The target was an AraC family transcriptional regulator from Lachnospiraceae, with the sequence: MIREIITDKNMLELNPHGNYGFPFYLIYVTLSAYQFGRFNCHWHPELEIACILEGTMTYQVNQNLYQLGKGDCLFVNSNALHSGCMFENNDCKYIVATFNPSLIYGYEKSDIDTNYTFPLLNTDNFTSFVFRDGADGNETFQKIMKEMAAFYTEENACYELHIKSRLCELWALLFEEFQRSQLPSGAGLAEAKQISRLKNAIIFIHSSYTDPITLDQMAESCHTSKSEFCRIFKKTLHQTPFEYLLRYRIQKSLPLLVTDTCSITEIASQVGFSGSSYYSEVFRKYMGCSPREYKKNLMN

The starting minibinder had the sequence: SIRRVFEIFAPLADILPRGGGSERAREEVRRELRRIIDERGVDVDMVNFLAWVFDNLGYEAFAEILLEILRRLRRRR

In silico complex, binder last:
């Protein structure tokens, strides 16, 4: 469980999603490879598509929570805040791909951009969509995902063209669902405002985690009451603000444990715990071992 | 082991000062990292974790180079 999504302080993912010449990136994920069996809240301008191969997971996009199982497929729109975790401690294996929409439209304001990509990319009420196993379009989505994974892995002649062809086909399928799902204006705007405020609270936590921070301070950072803040935070991130803070502190302590230059007591203080006893208790809760045991395991 | 690979990478990270380094220094580190990862068969997940570790320690340029290498390694699933 050593994998992490690397982000900047604003939760922007720093991992390159392909390159300038071919902005497409595809990996197989085993969710238990991530610390805590989860990947942290993050965003990126690239579009994301996924297909569950085995098991189950909880996948969150903005305020939408999805329980995904084998055969379910997911689309995540540009810049949507998303995270994922194991469901009831069951592992999950899936294909995920991220790509720049220019692979579909070619150039800005082309007919394809104007008619088929710009409307979907620039709406605030279509941040994600799930093609459930057995539903219309799902079989095609699964087939396309598996074909792209094979092309990407094998790198046979013209594999980039074959991937681009499949992306365009998949986009047509997704665009039909977008058209069916259009809501009256305003619904997506309200969600976007709540997500924007929540991002501010997360940024505040990330910048202040070493200090004693209060629920009042967190709520003030996003201009809400304490009760409204807790409701929005739990609804969107599926954890309390303090659960998030504690996990973040544990996560931030791991690099310090790797360096082996500080005592357990010093590390606890540096990441915002009031004492090493509480730090060790919380560490064991989330990591399944003590900080000392974790250090020993780094030598294996 | 994670600790052993960290100790091997740490001197290379120190060549790049926190906040960056010259393009010459970055190219030297990139070349050495690729050689070490290839020769020792460093696992993809270990490269990912150490990139995250070094980024958190303030070695942003070094972490960026590890992420570049990681992207190429992951193409070979």
């Amino acid at each position: 469980m050593i994998r992490e999504i690397i982000t900047d302080k604003n939760m922007l993912e720093l991992n390159p999603h392909g390159n300038y010449g071919f902005p497409f990136y595809l990996i197989y994920v085993t969710l238990s490879a991530y610390q805590f069996g989860r990947f942290n809240c993050h965003w990126h301008p690239e579009l994301e598509i996924a297909c569950i191969l085995e098991g189950t997971m909880t996948y969150q996009v903005n305020q939408n929570l999805y329980q995904l199982g084998k055969g379910d497929c997911l689309f995540v729109n540009s810049n949507a805040l998303h995270s994922g975790c194991m469901f009831e401690n069951n592992d999950c294996k899936y294909i995920v791909a991220t790509f720049n929409p220019s692979l579909i439209y070619g150039y800005e304001k082309s007919d394809i951009d104007t008619n088929y990509t710009f409307p979907l990319l620039n709406t605030d009420n279509f941040t994600s969509f799930v093609f459930r196993d057995g539903a219309d379009g799902n079989e095609t989505f699964q087939k396309i995902m598996k074909e792209m994974a094979a092309f990407y892995t094998e790198e046979n002649a013209c594999y980039e063209l074959h991937i681009k062809s499949r992306l365009c086909e998949l986009w047509a399928l997704l665009f039909e669902e977008f058209q069916r799902s259009q809501l009256p204006s305003g619904a997506g705007l309200a969600e976007a405002k709540q997500i924007s405020r929540l991002k501010n609270a997360i940024i505040f936590i990330h910048s202040s985690y070493t200090d004693p921070i209060t629920l009042d301070q967190m709520a003030e950072s996003c201009h809400t009451s304490k009760s409204e803040f807790c409701r929005i935070f739990k609804k969107t991130l599926h954890q309390t603000p303090f659960e998030y803070l504690l996990r973040y502190r544990i996560q931030k302590s791991l690099p310090l444990l790797v360096t082996d230059t500080c005592s357990i007591t010093e590390i606890a203080s540096q990441v915002g715990f009031s004492g090493s006893s509480y730090y060790s208790e919380v560490f064991r809760k989330y990591m399944g071992c003590s900080p000392r045991e974790y250090k020993k395991n780094l030598m294996n | 082991s994670i600790r052993r690979v960290f100790e091997i990478f740490a001197p290379l990270a120190d060549i790049l000062p926190r906040g960056g380094g010259s393009e010459r220094a970055r190219e030297e580190v990139r070349r050495e990292l690729r050689r070490i990862i290839d020769e020792r068969g460093v696992d993809v997940d270990m490269v990912n974790f150490l990139a995250w570790v070094f980024d958190n320690l303030g070695y942003e340029a070094f972490a960026e180079i590890l992420l570049e290498i990681l992207r190429r390694l992951r193409r070979r699933r």

All structures and effects on binding reported here were predicted by computation, and none was measured in the laboratory.

Owing to R71Q+R77Q, the first mutant formed a weaker predicted complex than the starting design. Binder R71, in helix 4, had rested against target G18 and Y25, and the terminal R77 against target Y28. The shorter, neutral glutamines may have covered these aromatic rings less well, although the mutant could not be placed reliably.

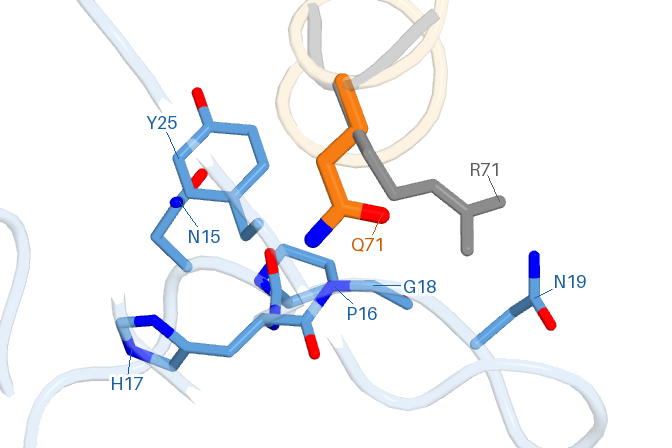
Binder substitution R71Q, with the old side chain in gray, the new one in orange and target residues, including G18 and Y25, in blue. Dashes in these pictures mark polar contacts in a single prediction; the text follows the consensus of the predictions, so the two can differ.

For R71L+R77K, modelled binding deteriorated sharply relative to the running best, and no dependable pose emerged. Lysine preserved the charge at binder position 77, but neither replacement offered the flat guanidinium group with which arginine can lie against tyrosine, a possible reason for the loss.

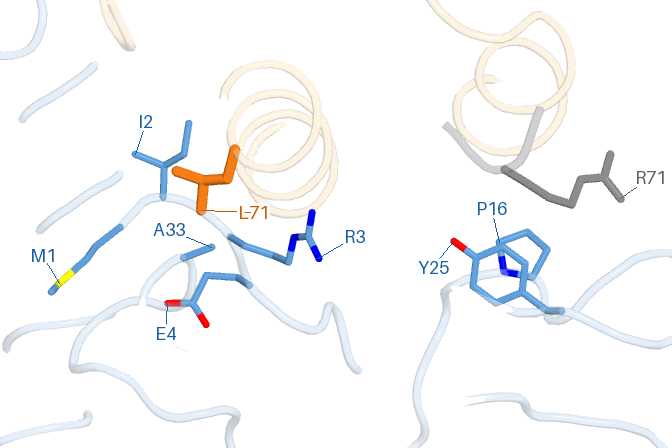
Binder substitution R71L, shown with target residues including P16 and Y25.

When L57R+R74E was put into the binder, predicted affinity fell steeply. Binder L57, in helix 3, had touched target P255 and T259, while R74, in helix 4, had hydrogen-bonded to target Y25 near the like charge of target R3. The new contacts were uncertain, but forcing a charge into the leucine's packing site was a plausible cost.

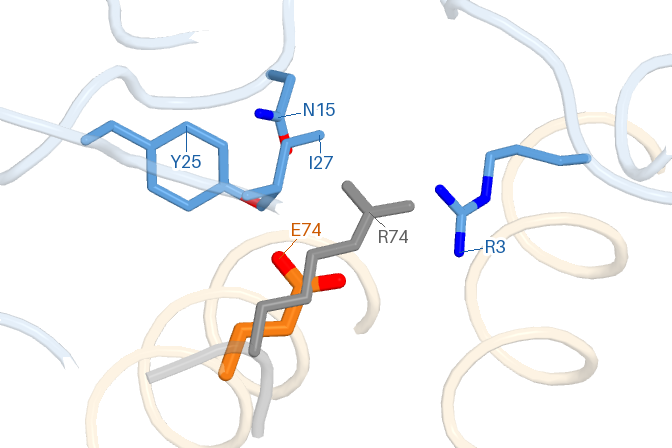
Binder substitution R74E, with target R3, N15, Y25 and I27.

The I2W+W52N variant showed greatly reduced predicted binding and had no trustworthy pose. Binder I2, in helix 1, had met target L298 through packing and a backbone hydrogen bond. Binder W52, in helix 3, had spanned target E4, I6, Q251, L254 and P255, a surface that a small, polar asparagine probably could not cover.

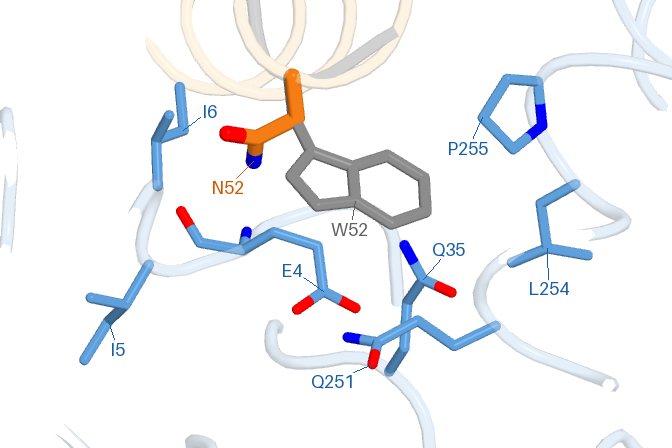
Binder substitution W52N, among target residues including I6, Q251, L254 and P255.

Owing to N48S+R74E, the modelled complex weakened severely. Binder N48, in helix 3, had lain against target R3 and hydrogen-bonded to the backbone of target E4. Serine may have been too short for that bond, but the mutant's placement was unclear and the two substitutions could not be judged separately.

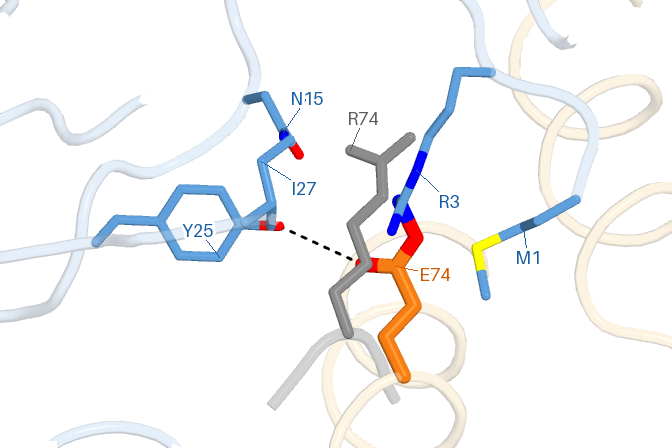
Binder substitution R74E, with target residues including R3, Y25 and I27.

For F6Y+D55Y, predicted binding improved relative to the running best, and both substitutions were carried forward. In helix 1, binder Y6 lay against target V258 and T259 as the phenylalanine had. In helix 3, D55 had touched target I6, whereas Y55 found no consistent partner in this model. The contacts therefore did not explain the gain.

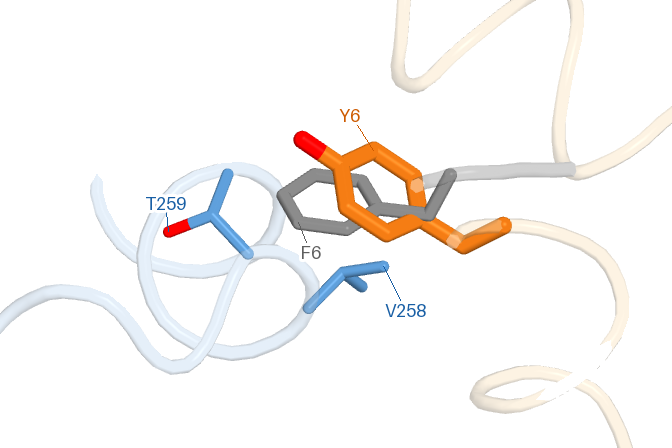
Binder substitution F6Y, beside target V258 and T259.

When R3I+W52V was introduced into this new running best, computed affinity dropped sharply and the pose became uncertain. Binder R3 had contacted target L298 and M299, with a backbone hydrogen bond to the former, and binder W52 had covered target L254 and P255. Both replacements were hydrophobic but shorter, suggesting that nonpolar character could not make up for lost reach.

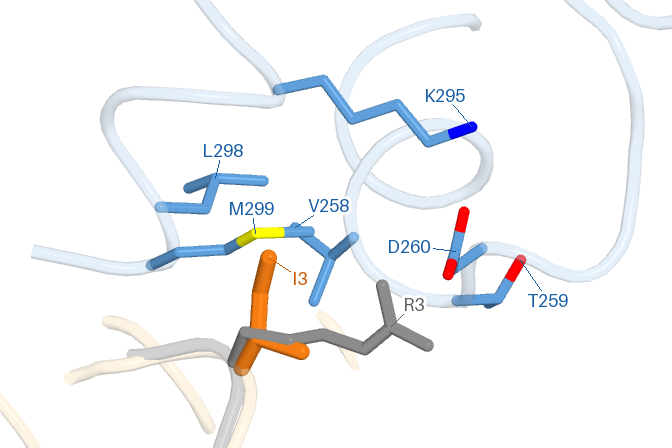
Binder substitution R3I, with target residues including V258, L298 and M299.

The I2W+Y6S variant showed much poorer predicted binding, with no well-defined placement. Both substitutions lay in helix 1, where tryptophan may have crowded target L298, while serine removed the ring that had covered target V258 and T259. Either could have unseated the helix.

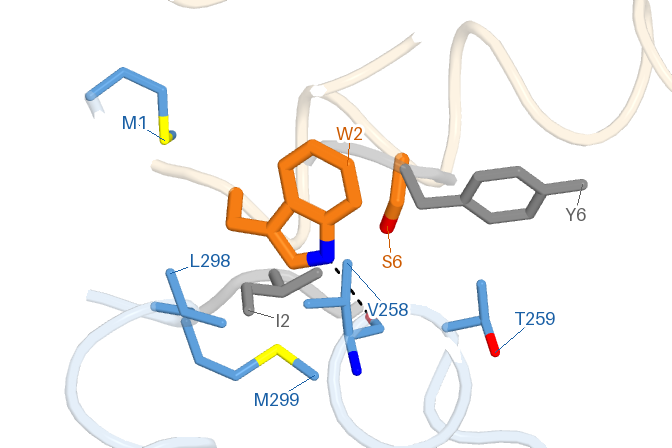
Binder substitutions I2W+Y6S, with target residues including V258, T259 and L298.

Owing to Y6Q+E60V, the predicted complex weakened greatly and its geometry became unreliable. Binder E60, in helix 4, had made no regular contact with the target. Loss of the Y6 ring from target V258 and T259 was thus the likelier cause, although valine might also have disturbed the binder's own helix.

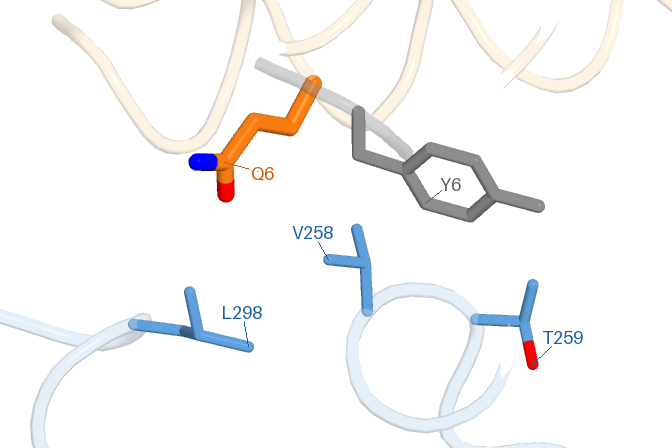
Binder substitution Y6Q, with target V258, T259 and L298.

For D45M+R74E, modelled binding improved on the running best, and the pair was retained. Binder D45, in helix 3, had lacked a stable partner in the preceding model, whereas M45 reached target M1 and A33. Binder R74 had only grazed target N15, but E74 formed a salt bridge with target R3, hydrogen-bonded to target Y25 and lay against target I27. Binder N48, L67 and R75 also picked up contacts with target R3, I6 and Y159, respectively. Charge complementarity probably contributed, which suggested that the earlier losses involving R74E arose from its companion substitutions or the different background.

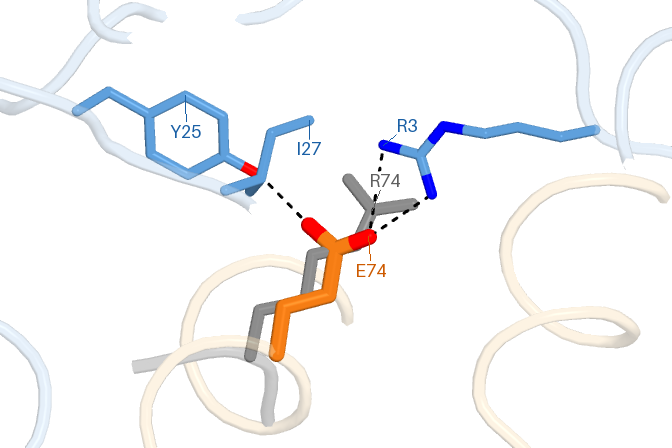
Binder substitution R74E, with target R3, Y25 and I27.

When Y6N+N56D was placed in the binder, expected affinity fell steeply, leaving no credible pose. The ring facing target V258 and T259 was again removed. Binder N56 had hydrogen-bonded to target K252 and touched target P255; aspartate could in principle pair with that lysine, but any such benefit was evidently outweighed.

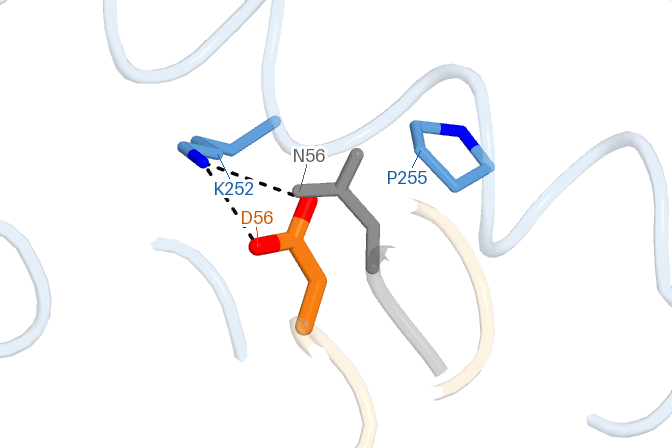
Binder substitution N56D, beside target K252 and P255.

The R24E+N48M variant showed reduced predicted binding. Binder position 24, in helix 2, made no lasting target contact with either side chain. Binder M48 still lay against target R3 but lacked the asparagine's hydrogen bond to the backbone of target E4, which pointed to the amide as the useful feature.

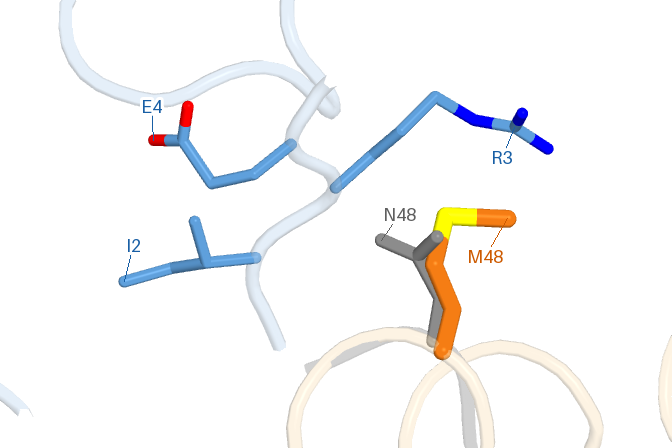
Binder substitution N48M, with target I2, R3 and E4.

Owing to M45D+M46I, the modelled complex strengthened, and this mutant became the running best. The restored binder D45 exchanged the methionine's contacts with target M1 and A33 for packing against target I2 and R3 and a salt bridge to the latter. Binder I46 just brushed target I2, where M46 had made no consistent contact, and binder W52 additionally reached target Q35. Offering target R3 both D45 and E74 may have helped, although the isoleucine's share was not isolated.

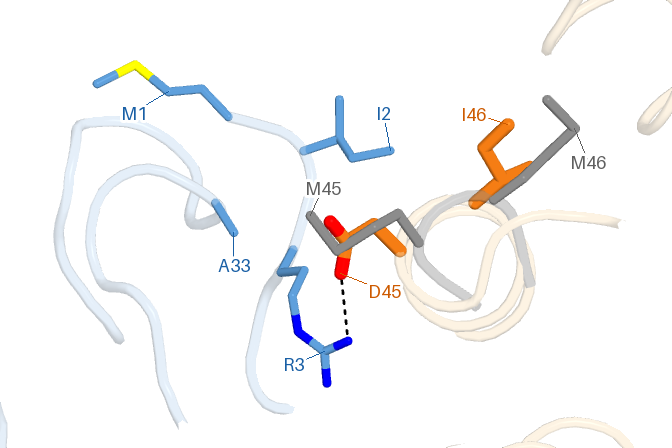
Binder substitutions M45D+M46I, with target M1, I2, R3 and A33.

For I2L+N48S, predicted binding deteriorated relative to the running best. Binder L2 kept the packing and backbone bond with target L298, and touched target V258 in place of target I2. Binder S48 still met target R3 but lost the bond to the target E4 backbone, and binder D45 no longer packed against target R3. As with N48M, the missing hydrogen bond was a likely contributor.

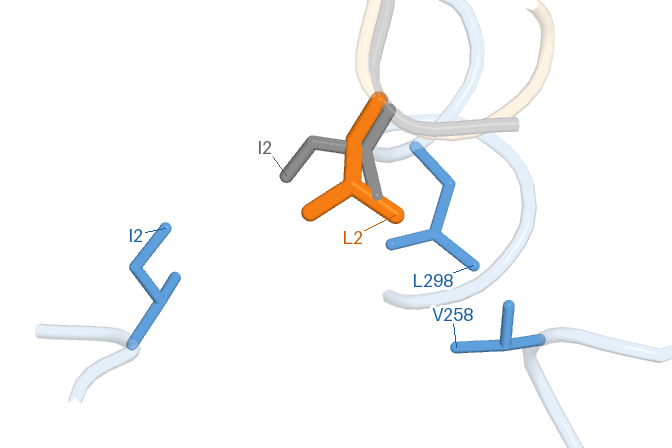
Binder substitution I2L, with target I2, V258 and L298.

When W52H+Y55S was put into the binder, computed affinity fell greatly and no pose could be assigned with confidence. In the running best, W52 had bridged target E4, I6 and Q35 to the target helix bearing L254 and P255, while Y55 had come to rest on target I6 and L14. Shrinking both side chains presumably stripped much of this packing.

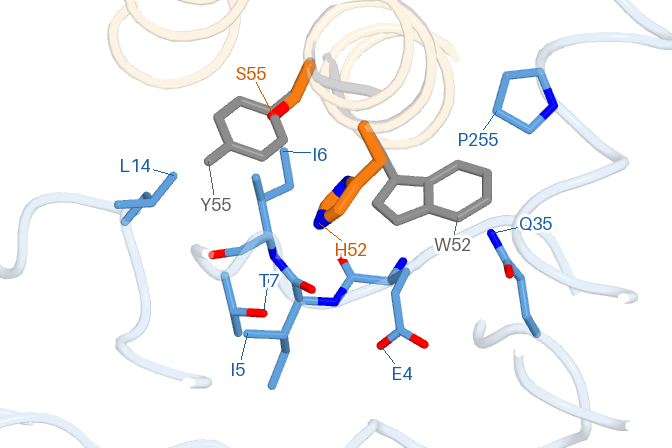
Binder substitutions W52H+Y55S, with target residues including I6, L14, Q35 and P255.

The V44D+I46T variant showed far weaker predicted binding and an unresolved placement. Binder V44 and I46 had only skimmed target R3 and I2, respectively, so their contacts did not account for so large a loss. The polar replacements may instead have disrupted the binder's own packing around helix 3.

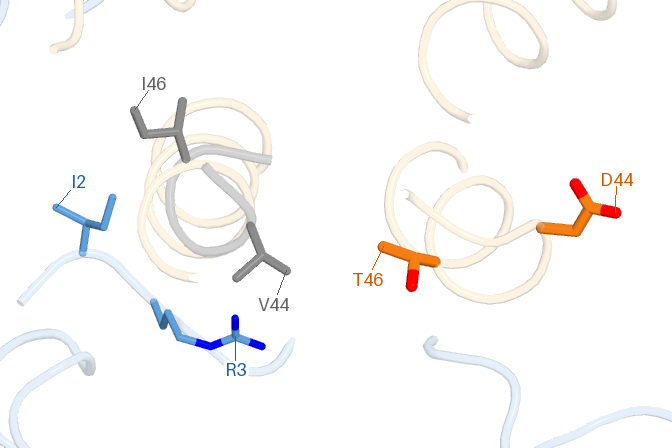
Binder substitutions V44D+I46T, with target I2 and R3.

Owing to W52M+V53Y, the predicted complex weakened severely and lacked a reliable pose. Flexible methionine probably could not reproduce the broad face of the tryptophan. Binder V53 had fitted against target P255 and V258, where tyrosine may have been too bulky.

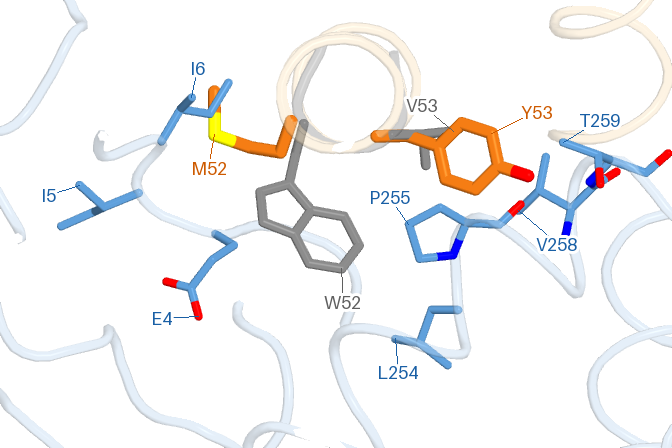
Binder substitutions W52M+V53Y, with target residues including I6, L254, P255 and V258.

The best design overall carried F6Y+M46I+D55Y+R74E. It had a confidently modelled interface and was predicted to bind far better than the start. Its sequence was: SIRRVYEIFAPLADILPRGGGSERAREEVRRELRRIIDERGVDVDIVNFLAWVFYNLGYEAFAEILLEILRRLERRR

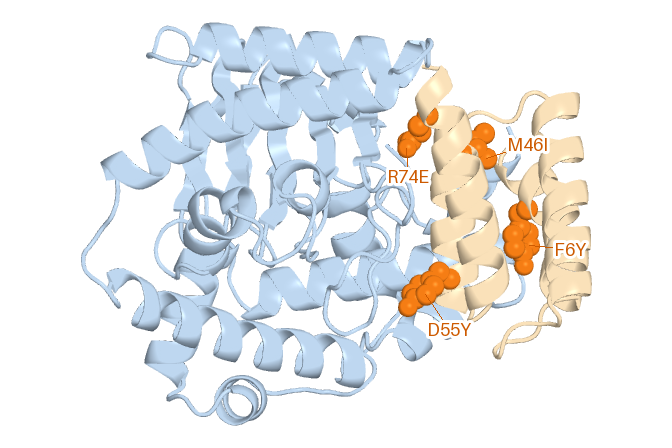
The whole final complex, with the target in pale blue, the binder in pale orange and the side chains that differ from the start as orange spheres.

Taken together, the predictions favored a binder that covered the target surface around P255, V258 and T259 with hydrophobic side chains: tryptophan at binder position 52, flanked by F49, V53 and L57, and an aromatic ring at position 6. Binder I2 and R3 held target L298 through packing and backbone hydrogen bonds, while binder Y55 and L67 covered target I6. Around this core, the models preferred acidic residues at binder positions 45 and 74 facing target R3, and asparagines at 48 and 56 bonding to the target E4 backbone and target K252. Binder R71 lay against target Y25, and binder R75 paired with target E155 and Y159.

The predictions disfavored mutants that shrank binder W52, removed the ring at position 6 or the amide at 48, replaced R71 and R77, added bulk at 2 or 53, or put polar or charged residues at 44, 46 or 57. Because every mutant carried two substitutions, these preferences remained inferences, best supported at positions 6, 48 and 52, where different replacements pointed the same way.